The binder covers a largely helical patch near the N-terminus of its target, a bacterial S-adenosylmethionine tRNA ribosyltransferase. Two helical stretches and their neighboring loops present small and nonpolar side chains among charged ones. The binder is a nanobody (VHH), and residues are numbered sequentially along each chain, not by an antibody scheme.

Target sequence: MSDGPDAETIVAAVRALLDAREPGRTVCPSEVARRLAGGNDGDWRALMPAVRRVAAERARAGELVVTQRGRAVDALRARGPIRIGYAD

Starting nanobody: QVQLAETGGGLVQPGGARTLSCAASESSSSLIIQGWYRQAPGKPRELVAEIFRNGIEFYGDSLKGRFTISRDNAANTVNLQMNNLAPEDTALYYCNAVSSSGGRYRHYWGQGTQVTVSS

Computed backbone of the complex, before any changes:
Amino acid sequence: MSDGPDAETIVAAVRALLDAREPGRTVCPSEVARRLAGGNDGDWRALMPAVRRVAAERARAGELVVTQRGRAVDALRARGPIRIGYAD
Amino acid sequence: QVQLAETGGGLVQPGGARTLSCAASESSSSLIIQGWYRQAPGKPRELVAEIFRNGIEFYGDSLKGRFTISRDNAANTVNLQMNNLAPEDTALYYCNAVSSSGGRYRHYWGQGTQVTVSS
């Protein structure tokens, strides 16, 4: 199987989606995965673990923040919907 | 610093086709995303198509499968084939690239090339 998107590509997709929105807004991992899969018809669900992993890594580096119900969480441990945004 | 140069714009009749090309000053392998945006008068700039470093292509919703992006890594170019053009495709088309260095992500834009679809 060919390699999936690397971490830099995933971050670039996150940034592209965030930059298209008003400052301070967030995106969910499925939006990122769909863009990286070439749209809704792609196998975007397969990319969800990689998107969550990269979001967690960038949050630990202070570049992004992962939230759930407005509170910072670890994307690899949180259960339920999460949001990805720029760190303030 | 990445410099981008668009070519291929001009006047085209409805139903016609046109290929835009974007030459980059750096190797395509160092760029994470390469793509095309467009802006019509009085409208916001919108994504037309992009190709990721891993080869995945993404297209804006309004294109209805009429546009195809492709990358020639040897020539350091990204091409946009536009088919079945209509007056609503009239816009200034911008080449875009994204690179990363030291964790900082930078966007580069070309000057734009005008495509005008006359009725």

Every structure and outcome here comes from computational prediction, and none is measured. Each variant is built on and compared with the reference, the best design so far.

## Variant 1: S100K

The predicted effect of S100K, in CDR3, is neutral. Serine only grazes target E8, whereas lysine packs against it. The opposite charges look well matched, but no salt bridge appears, and the starting design remains the reference.

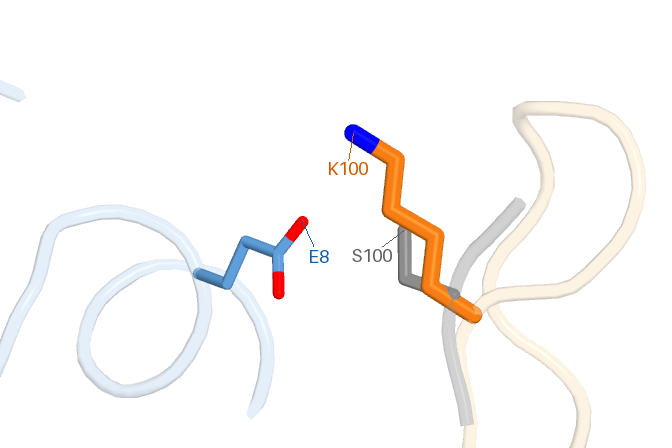
S100K beside target E8, with the old side chain gray, the new one orange and the target blue. In every panel, a dashed line is a polar contact in that particular model; the description keeps to bonds found in a majority of the models.

## Variant 2: I56V and Y105Q

Together, I56V in CDR2 and Y105Q in CDR3 are far superior by the score. I56 brushes target L36, A37 and G38, while the smaller valine settles against A37. Y105 lies on target E8, V11, A12 and R15; glutamine keeps the A12 contact and hydrogen-bonds to the E8 backbone. Binder I32 loses its packing on target T9. Either mutation could supply the gain, and both are carried forward.

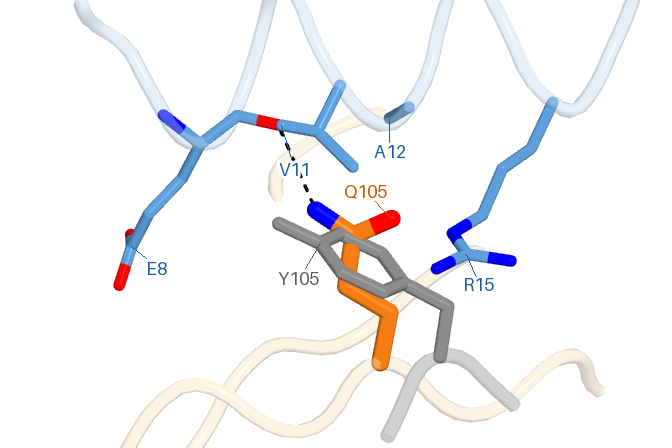
Y105Q with target E8, V11, A12 and R15.

## Variant 3: N54I and E57Y

The CDR2 pair N54I and E57Y has a strongly negative predicted effect and is dropped. Position 54 trades a hydrogen bond to the backbone of target D3 for packing on P5 and T9. Position 57 skims target G38 either way. Binder I32 and F52 gain contacts with target T9 and A13, respectively. The lost hydrogen bond may outweigh the added packing, though neither mutation is isolated.

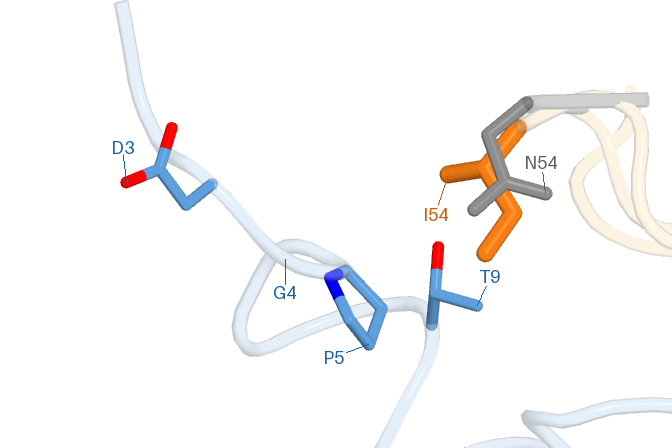
N54I with target D3, G4, P5 and T9.

## Variant 4: E50D and F58V

With E50D and F58V in CDR2, the design is far inferior by the score. In the reference, which stands, E50 forms a salt bridge with target R35, and F58 covers R35, G38 and G39. The variant cannot be placed reliably on the target. Shortening both side chains plausibly weakens their hold around R35.

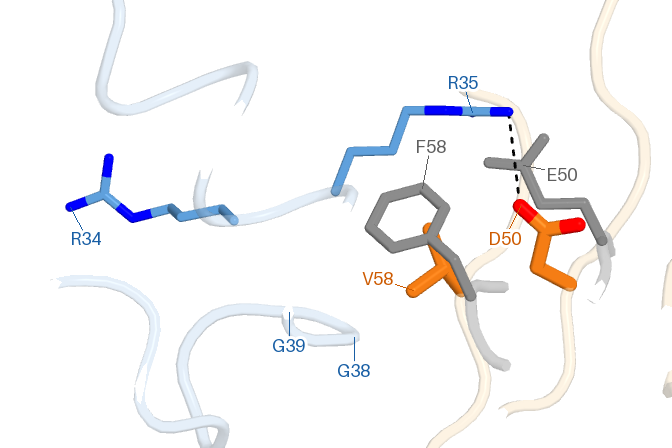
F58V and E50D with target R34, R35, G38 and G39.

## Variant 5: V98Y

V98Y, in CDR3, has a positive predicted effect. Valine hardly reaches target A12, but tyrosine packs against R15 and A16 and hydrogen-bonds to D19 and the R15 backbone. A long ring with a polar tip seems to suit this stretch of helix. Binder I32, E50 and F52 also gain packing on target T9, R35 and A13, respectively. Y98 joins the reference.

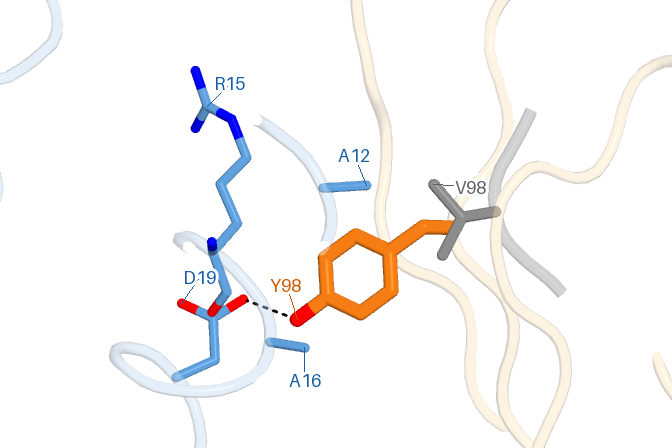
V98Y with target A12, R15, A16 and D19.

## Variant 6: F52Y and F58Q

For F52Y with F58Q, both in CDR2, the predicted effect is strongly negative. F52 sits among target T9, A13, R35 and L36, and F58 rests on R35, G38 and G39. No dependable binding arrangement emerges for the variant. An added hydroxyl may fit poorly at 52, or the flat ring may be missed at 58. Neither mutation is kept.

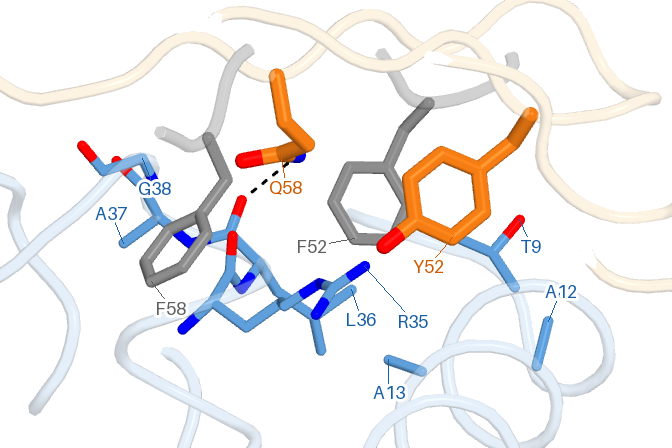
F52Y and F58Q with target residues including T9, A13, R35, L36 and G38.

## Variant 7: L31F

The CDR1 mutation L31F is far inferior by the score and is discarded. Neither side chain touches the target consistently, so contacts do not explain the result. The larger ring might disturb the loop's own shape.

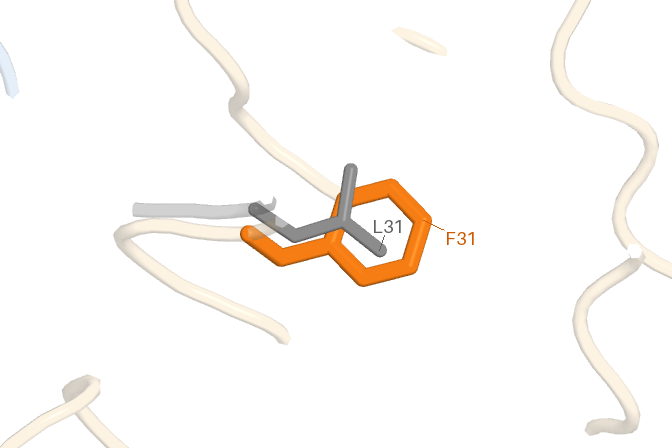
L31F, with no target residue near enough to draw.

## Variant 8: Y98G

The predicted effect of Y98G, in CDR3, is negative. Glycine gives up all of tyrosine's contacts with target R15, A16 and D19. At target R35, binder framework residue Y37 loses a hydrogen bond and binder E50 loses packing. Binder H107 picks up packing and a hydrogen bond with target R15, apparently too little to compensate. Y98 stays.

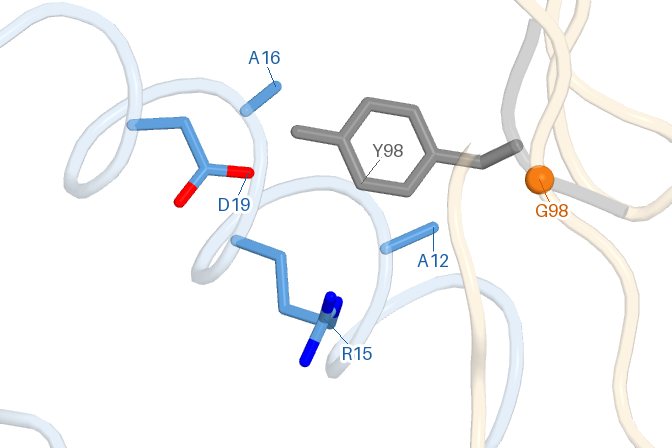
Y98G with target A12, R15, A16 and D19.

## Variant 9: R53K and V56W

Combining R53K and V56W in CDR2 makes the design far inferior by the score. R53 forms salt bridges with target D6 and E8, while V56 now lightly touches target R35 through G38. The variant's placement is uncertain. Lysine keeps the charge but may miss arginine's geometry, and tryptophan may be too bulky. The reference is unchanged.

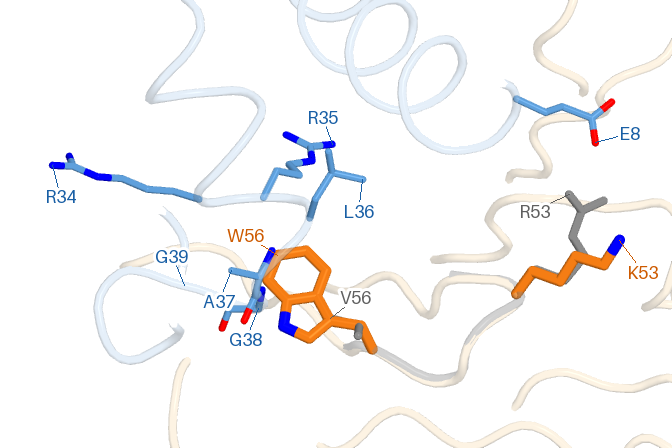
V56W and R53K, laid onto the earlier design's pose, with target E8 and R34 through G39.

## Variant 10: R53I and V56L

At the same positions, R53I and V56L have a strongly negative predicted effect. Again no trustworthy pose results. Isoleucine cannot form the salt bridges to target D6 and E8, and leucine adds bulk near target A37. Either could be responsible, and both are set aside.

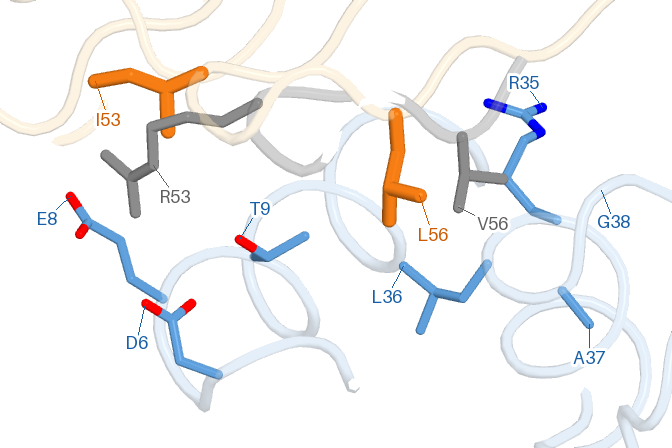
V56L and R53I with target D6, E8, T9 and R35 through G38.

## Variant 11: Q105E

Q105E, in CDR3, is inferior by the score. Glutamine hydrogen-bonds to the backbone of target E8 and packs against V11, A12 and R15. Glutamate retains only the R15 packing and gains a salt bridge to target R58, but it also approaches the like-charged target E63. Repulsion and the loss of the amide donor probably outweigh the new bridge. Q105 is retained.

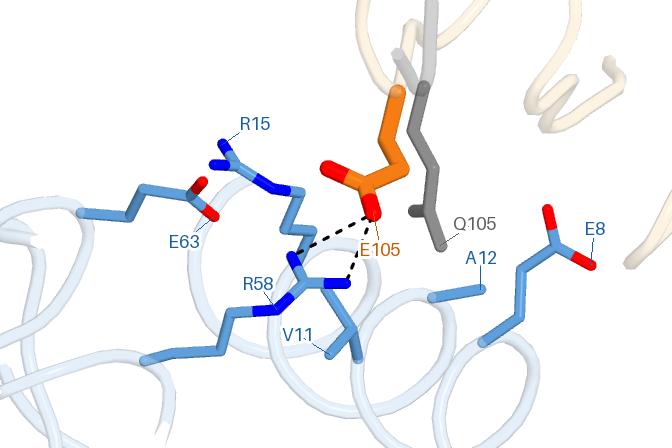
Q105E with target E8, V11, A12, R15, R58 and E63.

## Variant 12: H107Q

H107Q, in CDR3, is superior by the score and enters the reference. Histidine and glutamine both make only marginal contact with target D19, and binder Y98 loses its hydrogen bond to the target R15 backbone. The contacts offer no explanation for the gain.

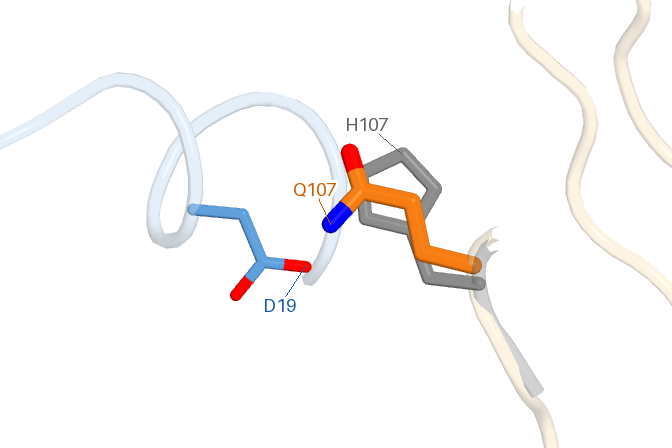
H107Q beside target D19.

## Variant 13: Q105Y

Restoring the original CDR3 tyrosine with Q105Y leaves the design about level by the score. Both residues pack against target V11, A12 and R15. Glutamine also hydrogen-bonds to the E8 and A12 backbone, while tyrosine packs on E8. The tie suggests that I56V drove the gain in variant 2, although the surrounding sequence has since changed. The reference keeps Q105.

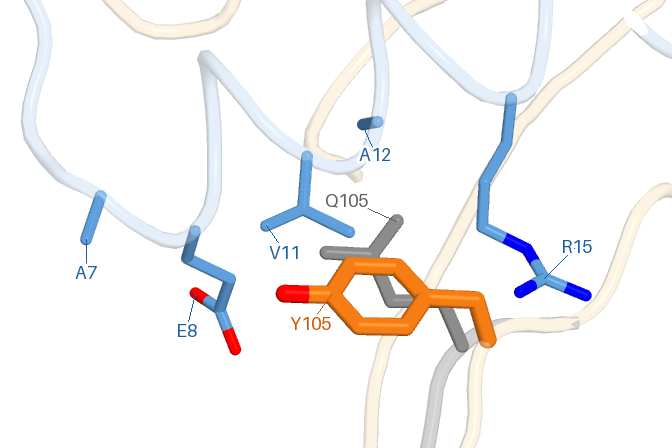
Q105Y with target A7, E8, V11, A12 and R15.

## Variant 14: V56F

V56F, in CDR2, has a large negative predicted effect. Valine skims target R35 through G38, whereas phenylalanine presses on L36. This mutation isolates position 56 and suggests that a bulky side chain fits poorly at the end of the helix, even when it makes contact. V56 remains.

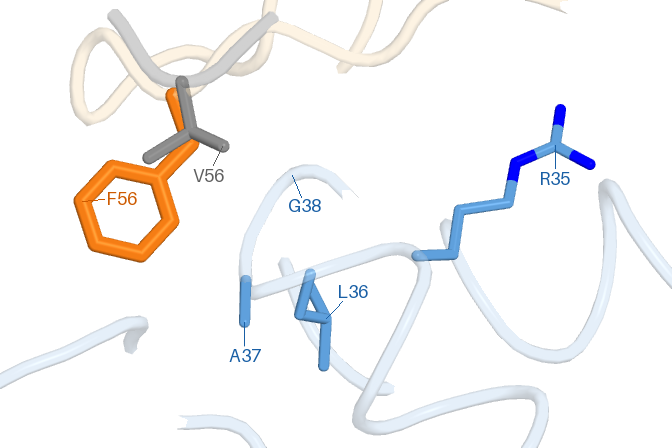
V56F with target R35, L36, A37 and G38.

## Variant 15: S30N

S30N, in CDR1, has no appreciable predicted effect and is not adopted. Neither residue makes lasting contact with the target, consistent with a mild polar exchange outside the interface.

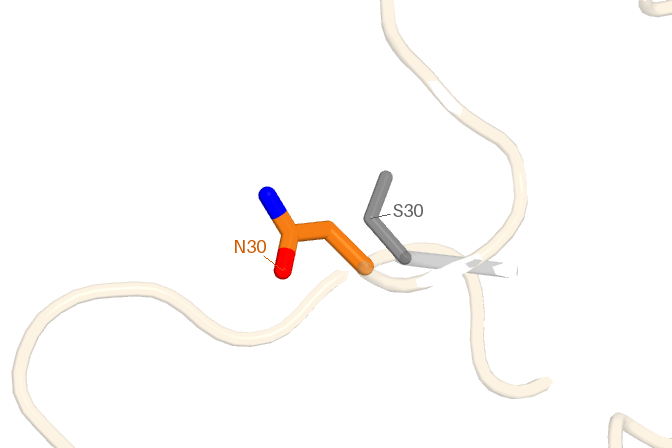
S30N, with no target residue near enough to draw.

## Variant 16: F58E and Y98A

F58E in CDR2 with Y98A in CDR3 is far inferior by the score. One ring is removed from target R35, G38 and G39, and the other from R15, A16 and D19. The variant finds no reliable pose, perhaps because two separate supports go at once. Neither mutation is carried forward.

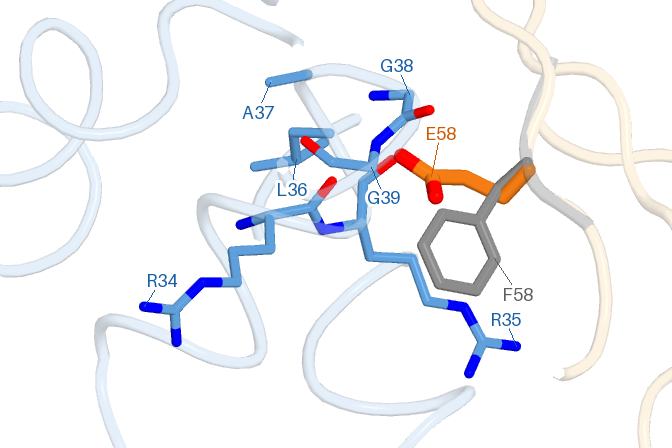
F58E, laid onto the earlier design's pose, with target R34 through G39.

## The resulting design

The best design is variant 12, carrying I56V, V98Y, Y105Q and H107Q. It is far superior to the start by the score, and its interface is predicted with confidence.

Final sequence: QVQLAETGGGLVQPGGARTLSCAASESSSSLIIQGWYRQAPGKPRELVAEIFRNGVEFYGDSLKGRFTISRDNAANTVNLQMNNLAPEDTALYYCNAYSSSGGRQRQYWGQGTQVTVSS

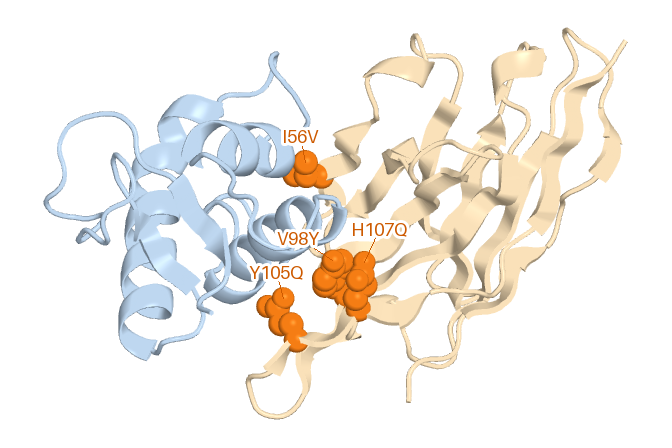
The whole final complex, with the target pale blue, the binder pale orange and side chains that differ from the start as orange spheres.

## What this target wants

The predictions favor a CDR2 that surrounds target R35 with acidic E50 and aromatic F52 and F58, helped by framework Y37, while binder R53 pairs with target D6 and E8. These CDR2 residues are mutated only in double variants, so their individual importance is inferred. In CDR1, I32 and I33 supply nonpolar packing around target A12.

Small, nonpolar valine is favored at binder position 56. Position 98 does best with tyrosine, which spans target R15 and A16 to reach D19. Position 105 accepts neutral glutamine or tyrosine along the helix, and glutamine is preferred to histidine at 107 for unclear reasons.

The predictions disfavor bulk at 56, phenylalanine at 31, negative charge at 105, removal of the ring at 98, and paired mutations that disturb the CDR2 rings, salt bridges or N54 hydrogen bond. An added contact alone does not ensure better predicted binding.